Q: How does a nanobody grip the open face of a β-sheet, where small side chains and exposed backbone lie among a tryptophan, a histidine and a nearby arginine? That is the problem posed by this site on the iron-sulfur cluster assembly protein CyaY from Bordetella bronchiseptica.

The target sequence is: MTETEFLALVDQVLDSIESQADDWAAGLDVDIEATRSGNVLTLVFEDGTQVVVNAQAAMQELWVAARSGGFHYRYDGQHWNDTRGGPRLPDALSQICSEAAGVPVSVRL

The starting nanobody is: QLQLVESGGGLVQAGGSMRLSCAASRNIDDFEVGWHRQAPGKQRELVAKILFGVTGYADSVKGRFTISRDNTKNTVYLQMNSLKVEDTAVYYCAAEDFSVDKTYWGQGTQVTVSS

A model of the two together, with the target as the first chain:
Amino acid sequence: MTETEFLALVDQVLDSIESQADDWAAGLDVDIEATRSGNVLTLVFEDGTQVVVNAQAAMQELWVAARSGGFHYRYDGQHWNDTRGGPRLPDALSQICSEAAGVPVSVRL
Amino acid sequence: QLQLVESGGGLVQAGGSMRLSCAASRNIDDFEVGWHRQAPGKQRELVAKILFGVTGYADSVKGRFTISRDNTKNTVYLQMNSLKVEDTAVYYCAAEDFSVDKTYWGQGTQVTVSS
């Protein structure tokens, strides 16, 4: 995948996550603020907890920084796979964001 | 090819404060940086970590310690408040470079908390 193709994919993925976070804020009466700057999406939850999704173009990966640690995802043409064998990105973000929000939320990609 | 140098350790009275610094020899913006500590006769434990401004803390230090980063100085700090005798340990800075799956360690700085 070229760098241009990768960044286009990242743009779509980050837009989708941002839109879903806005939907949670509207639908769940929780204070979640999504802020996007280029290839970085920051989610700030009610208690100040942050989740950051950052694209690393040189490695063609999406990196997630959460209270529990850093996680890295690589696209295989269908799925964003954890480079260390953990849950795939949508499941991982669902778990991370549910913990931060204090209520169940789901990320779909 | 990354060097980490800790500083700021020493002797401090219980209830006091101290700030540790971890200076990196080059840019570490994309590294996960952590402070670990090892007390005599105990295993090394994670104290705090930071990546992209997102922080995490061990339960034993939550509310007392704060990790922060100054990217203009390639330096990560650990502000330690309300220090207790059980915080006595050698404190190590570690930086993990996920691009090459390698962790770099400093040599450690001694923190001694007296009653």

A: It has to combine nonpolar packing with hydrogen bonds and charge pairing. The structures and outcomes discussed here all come from computer models, and none has been checked by experiment. Residues are numbered sequentially along each chain, without an antibody numbering scheme. Each mutant is compared with the baseline, the best design so far, and its mutations are kept only if it does better.

Q: What happens with L51F/F98G?

A: The binder's Leu51, in CDR2, rests on target Ala65, while its Phe98, in CDR3, lies against target His72 and Arg84. Predicted binding is reduced. The mutant has no reliable pose, and with one side chain enlarged and another removed, neither mutation can be blamed alone.

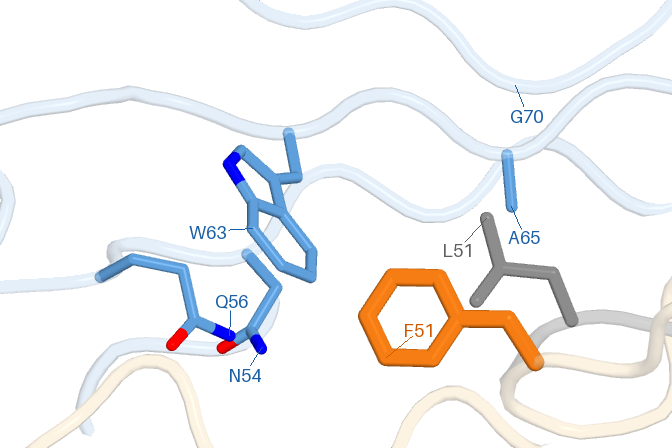
L51F near target Trp63, Ala65 and Gly70, with the old side chain in gray, the new one in orange and target residues in blue. Each close-up shows one of several predicted models, with close polar atoms joined by dashes; some don't hold up in repeat predictions, and the text doesn't count them.

Q: And F98S by itself?

A: This replaces the ring that meets target His72 and Arg84, and it reduces predicted binding. The model cannot place the mutant with confidence, but serine is probably too small and polar to cover those flat side chains as phenylalanine does.

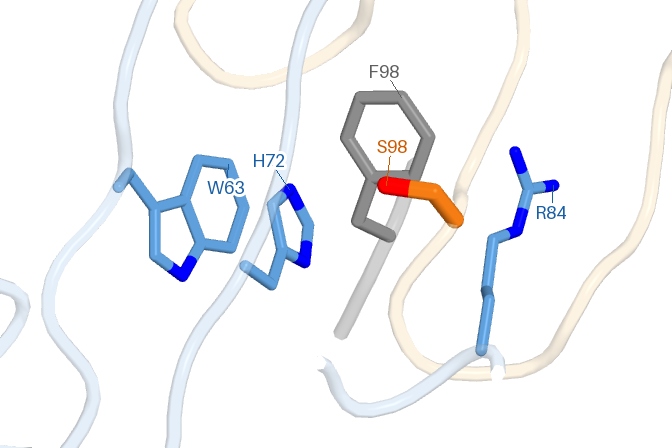
F98S with target Trp63, His72 and Arg84.

Q: What does E96Y do?

A: Glu96 in CDR3 forms a salt bridge with target Arg84. With tyrosine there, predicted binding is reduced and the pose becomes uncertain. An aromatic ring can stack on arginine, but here that apparently does not replace a negative charge.

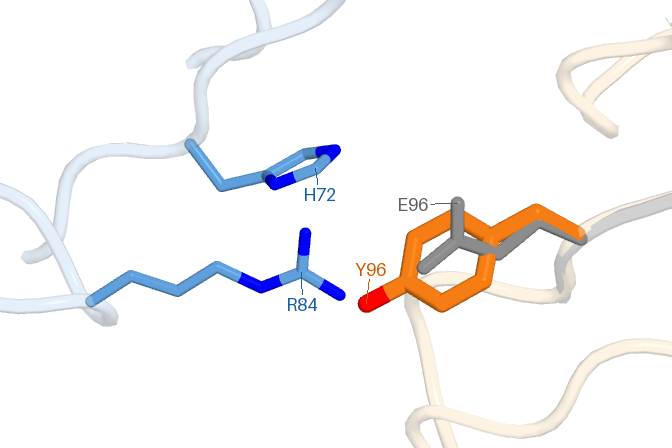
E96Y, overlaid on the baseline pose, beside target Arg84.

Q: How does T55P fare?

A: Thr55 in CDR2 only grazes target Arg67. Predicted binding is improved, so Pro55 enters the baseline. Proline makes the same glancing contact, which leaves the gain unexplained by what it touches. Its ring restricts the backbone and may help hold CDR2 in a suitable shape.

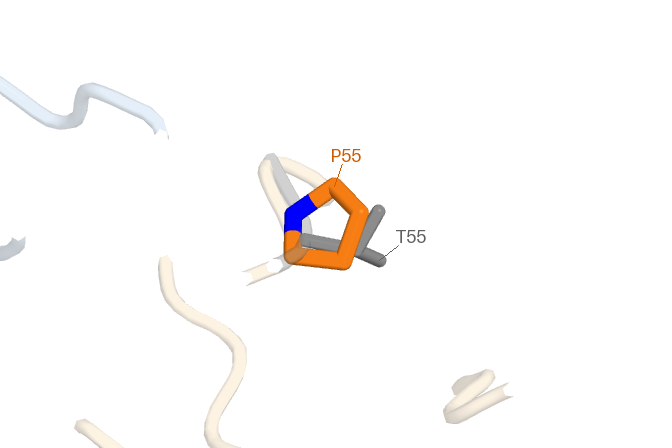
T55P, with no target residue close enough to be drawn.

Q: From that baseline, what about L51S/P55E?

A: The binder's Leu51 covers target Ala65, and its new Pro55 brushes target Arg67. The pair greatly reduces predicted binding, and no dependable pose emerges. Losing a nonpolar contact and freeing the backbone could both contribute.

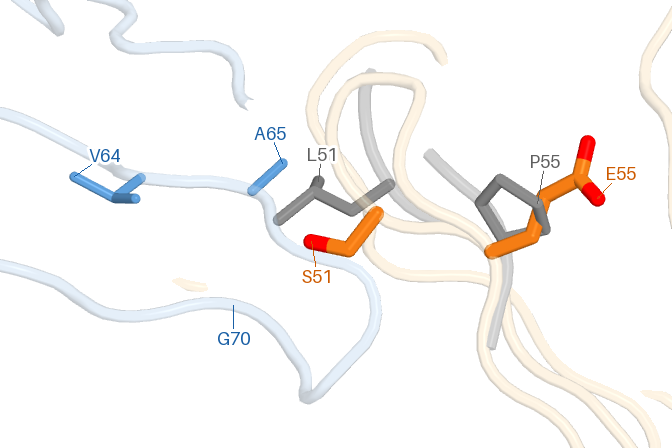
L51S/P55E, overlaid on the baseline pose, with target Val64, Ala65 and Gly70.

Q: And the combination E32D/L51S?

A: Glu32 in CDR1 hydrogen-bonds to the backbone of target Gly70, and binder Leu51 sits on target Ala65. Predicted binding is sharply reduced, with no clear docking arrangement. Aspartate may fall short of the backbone, and serine may leave the alanine uncovered. Both mutants containing Ser51 fare badly, although neither isolates it.

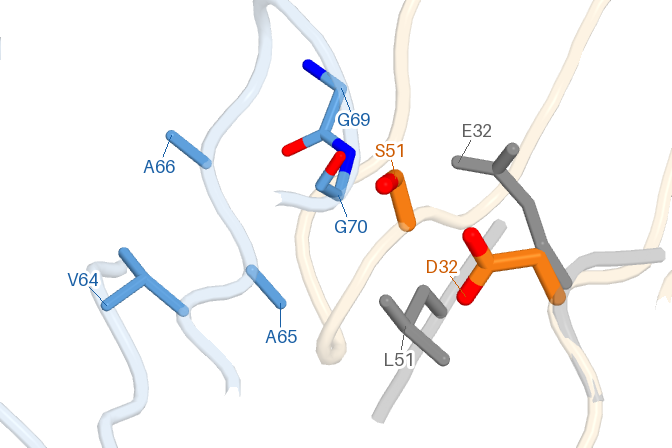
E32D/L51S, overlaid on the baseline pose, with target Ala65, Gly69 and Gly70.

Q: What does L51F do alone?

A: It exchanges the leucine over target Ala65 for an aromatic residue, and on this baseline predicted binding is reduced. The pose is too uncertain to assign new contacts. Both residues are hydrophobic, so the difficulty may lie in fitting a larger, stiffer side chain among the loops as they currently sit.

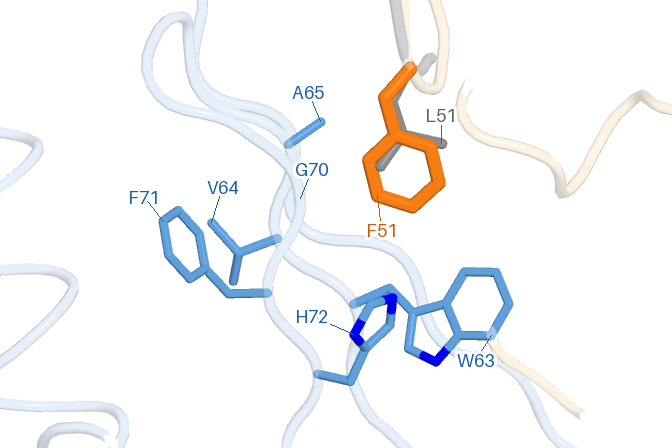
L51F with target Trp63, Ala65, Gly70 and His72.

Q: What comes of L51W/F52Y?

A: Beside Leu51 and its contact with target Ala65, the binder's Phe52 now spreads over target Val52, Asn54, Trp63 and Ala65. A large reduction in predicted binding follows, without a trustworthy pose. Enlarging two adjacent side chains may crowd CDR2 against the sheet, though their effects cannot be separated.

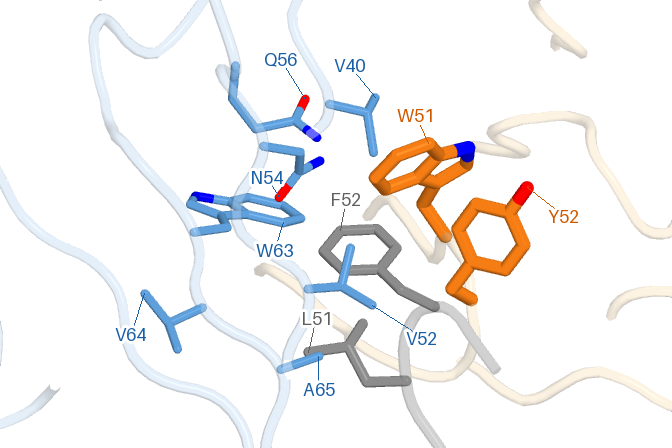
L51W/F52Y with target Val52, Asn54, Trp63 and Ala65.

Q: How about G53H/F98L?

A: Gly53 in CDR2 lightly touches target Gln50, and binder Phe98 lies against target Trp63, His72 and Arg84. Predicted binding is much reduced, and the complex is poorly defined. Histidine might strain a turn that suits glycine, or leucine might be a poor substitute for a flat ring.

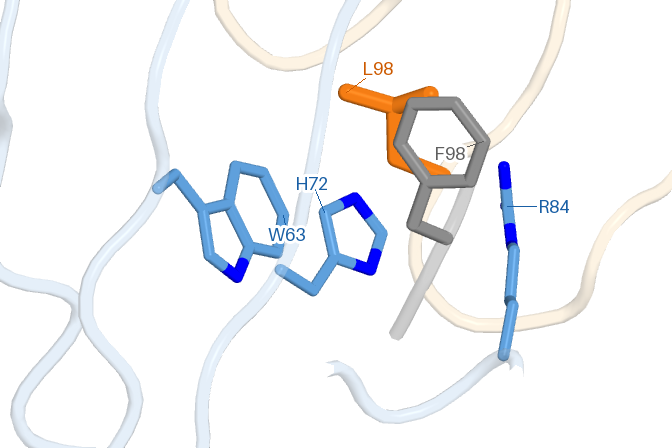
F98L with target Trp63, His72 and Arg84.

Q: What is the effect of D101W?

A: Asp101 in CDR3, like the binder's Glu96, makes a salt bridge to target Arg84. The mutation strongly reduces predicted binding. No convincing pose remains, plausibly because tryptophan removes the charge and adds considerable bulk beside the arginine.

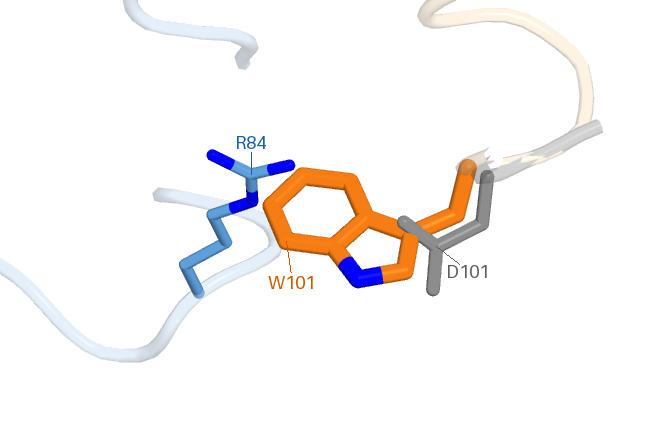
D101W, overlaid on the baseline pose, beside target Arg84.

Q: And D30E/F52M?

A: In the baseline, Asp30 of CDR1 skims target Gln56 and Trp63, while binder Phe52 covers target Val52, Asn54, Trp63 and Ala65. Predicted binding is reduced by a wide margin, and the new side chains cannot be placed reliably. The mutations preserve charge and nonpolar character respectively, which suggests that length or shape matters at one or both positions.

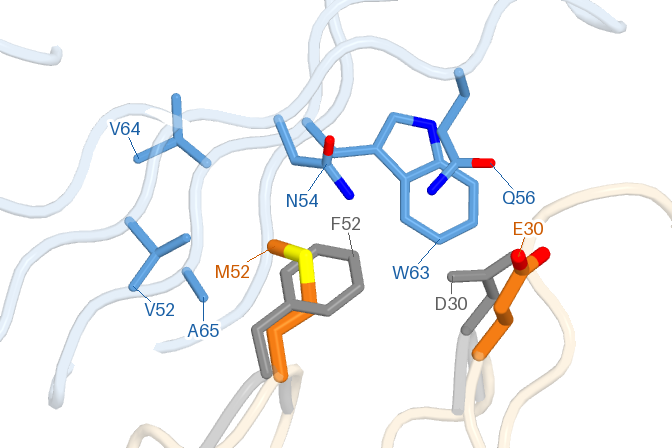
D30E/F52M with target Val52, Asn54, Gln56, Trp63 and Ala65.

Q: What happens with E96D?

A: This shortens the acid paired with target Arg84 by one methylene group. Predicted binding is reduced, and the binder's Asp96 makes no lasting contact with the target. Charge alone seems insufficient: the carboxylate probably needs glutamate's reach.

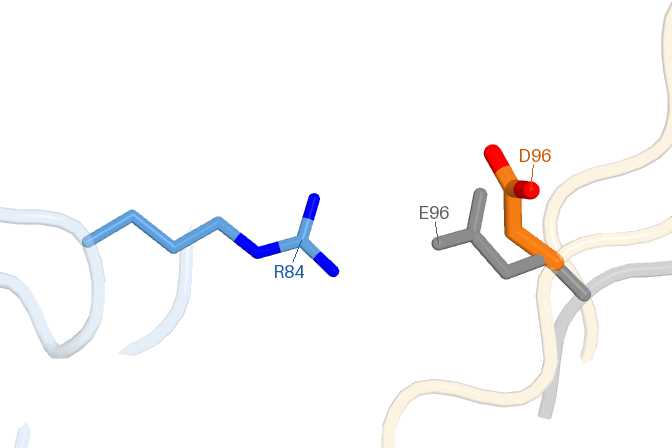
E96D with target Arg84.

Q: What about D30N/V100T?

A: The binder's Asp30 has only marginal contact with target Gln56 and Trp63, and Val100 in CDR3 has no consistent partner on the target. Together the mutations improve predicted binding, and both join the baseline. Asn30 settles against target Trp63, while Thr100 still lacks a stable contact. Elsewhere, binder Phe98 gains contact with target Gly70 and loses it with Arg84, and binder Asp101 adds a hydrogen bond to target His72. A neutral amide may sit more comfortably against tryptophan than a carboxylate does, or threonine may adjust CDR3. The credit belongs to the pair.

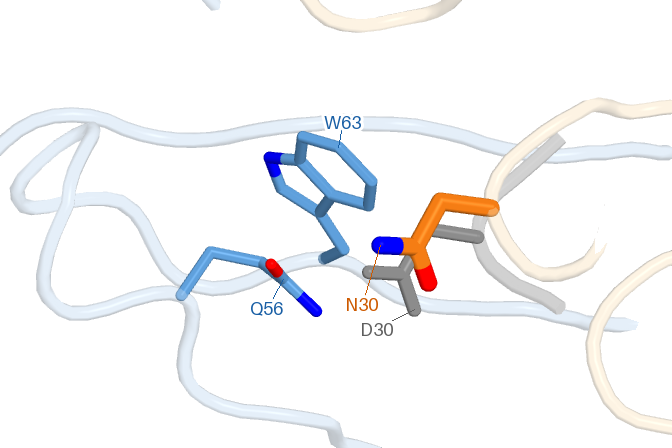
D30N with target Gln56 and Trp63.

Q: How does N30Y compare with that design?

A: It replaces the asparagine resting on target Trp63, and predicted binding is greatly reduced. The binder's Tyr30 does press against target Gln56 and Trp63, so the contacts do not explain the loss. Its bulk may disturb neighboring loops. Touching more of the target does not guarantee a better design.

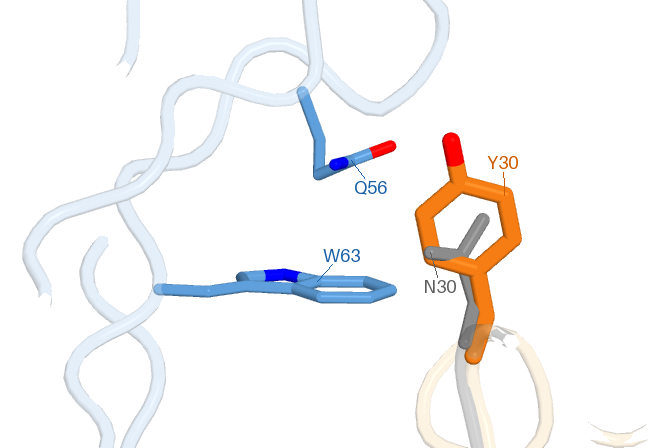
N30Y with target Gln56 and Trp63.

Q: What does E96R do?

A: It reverses the charge of the glutamate bridged to target Arg84. Predicted binding is severely reduced, and the model finds no settled pose. Repulsion between the arginines is a likely cause, in keeping with the tyrosine and aspartate results, which also point to a long acidic side chain here.

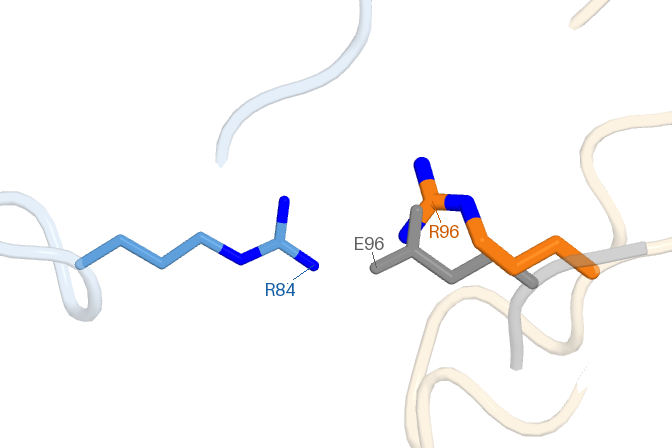
E96R with target Arg84.

Q: And L51F on the present baseline?

A: The binder's Leu51 still rests on target Ala65. This time predicted binding is improved, and Phe51 is kept. Its ring spans target Trp63, Ala65 and Gly70, while binder Phe52 gives up target Val52, Asn54 and Ala65 but retains Trp63. Alanine and glycine plausibly leave room for a ring to lie close to the sheet. The same mutation reduces predicted binding before D30N/V100T is present, so its value depends on that pair, perhaps through a shift in how the loops sit.

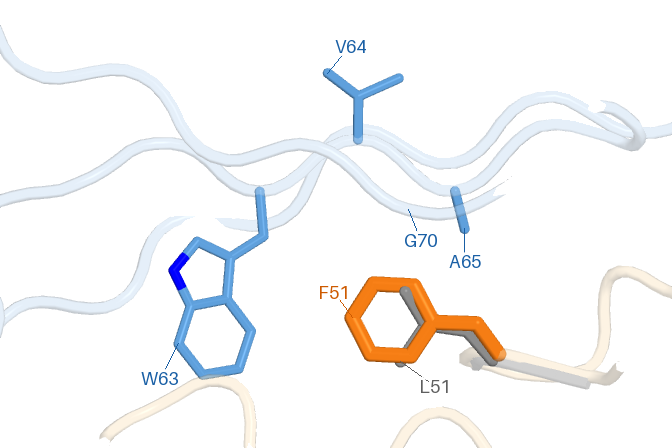
L51F with target Trp63, Val64, Ala65 and Gly70.

Q: What follows from D101G?

A: The binder's Asp101 now hydrogen-bonds to target His72 as well as pairing with Arg84. Without that side chain, predicted binding is heavily reduced and the pose is in doubt. Since both glycine and tryptophan do badly here, the missing carboxylate is the simplest explanation.

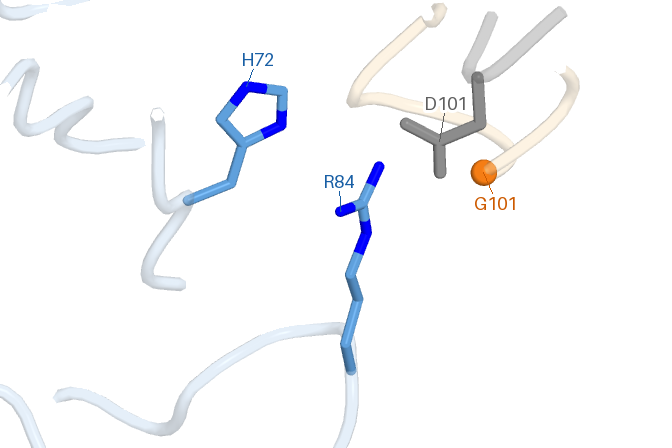
D101G with target His72 and Arg84.

Q: How does V54Y turn out?

A: Val54 in CDR2 nestles among target Gln50, Val52, Ala65 and Ala66. Tyrosine brings a large reduction in predicted binding. There is no secure pose to inspect, but a spot that suits compact valine probably cannot accommodate a long aromatic side chain.

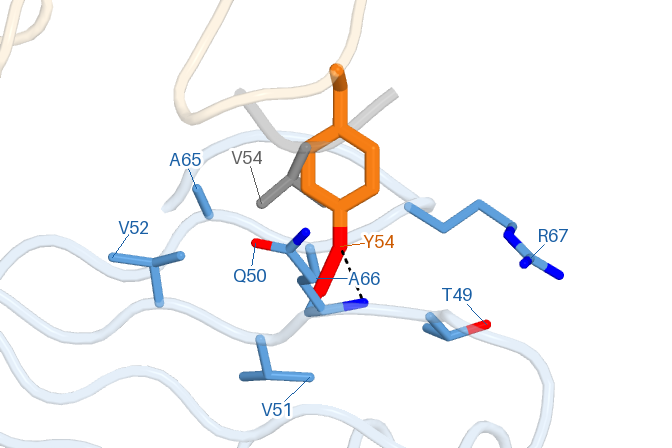
V54Y with target Gln50, Val52, Ala65 and Ala66.

Q: Which design is best overall?

A: It is the one carrying D30N/L51F/T55P/V100T. Its predicted binding is greatly improved over the start, and its interface is modelled with confidence.

Its sequence is: QLQLVESGGGLVQAGGSMRLSCAASRNIDNFEVGWHRQAPGKQRELVAKIFFGVPGYADSVKGRFTISRDNTKNTVYLQMNSLKVEDTAVYYCAAEDFSTDKTYWGQGTQVTVSS

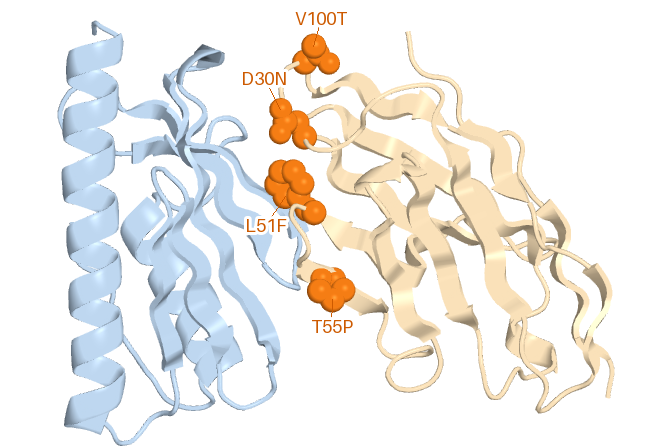
The whole final complex, with the target in pale blue, the binder in pale orange and the side chains that differ from the start as orange spheres.

Q: What does this target want from a binder?

A: The predictions favor aromatic cover for the sheet and acidic partners for target Arg84. The binder's Phe51, Phe52 and Phe98 gather around target Trp63, with Phe51 extending over target Ala65 and Gly70, and Phe98 over target Gly70, Phe71 and His72. Phenylalanine at binder position 51 is favored only with Asn30 and Thr100 in place. Compact Val54 completes the binder's packing in CDR2, and proline is preferred next to it, possibly for loop shape.

For target Arg84, the models favor a full-length glutamate at binder position 96 and an aspartate at 101 that also reaches target His72. The binder's Glu32 and Lys49 hydrogen-bond to the target backbone at Gly70 and Ser68 respectively, and its Ser99 touches target Met59, although no mutant isolates their contributions.

The predictions argue against removing either CDR3 acid, shortening or reversing the one at 96, trading the ring at 98 for a small residue, or putting tyrosine at binder positions 30 or 54. They also suggest that a rejected mutation can deserve another look once other parts of the interface change.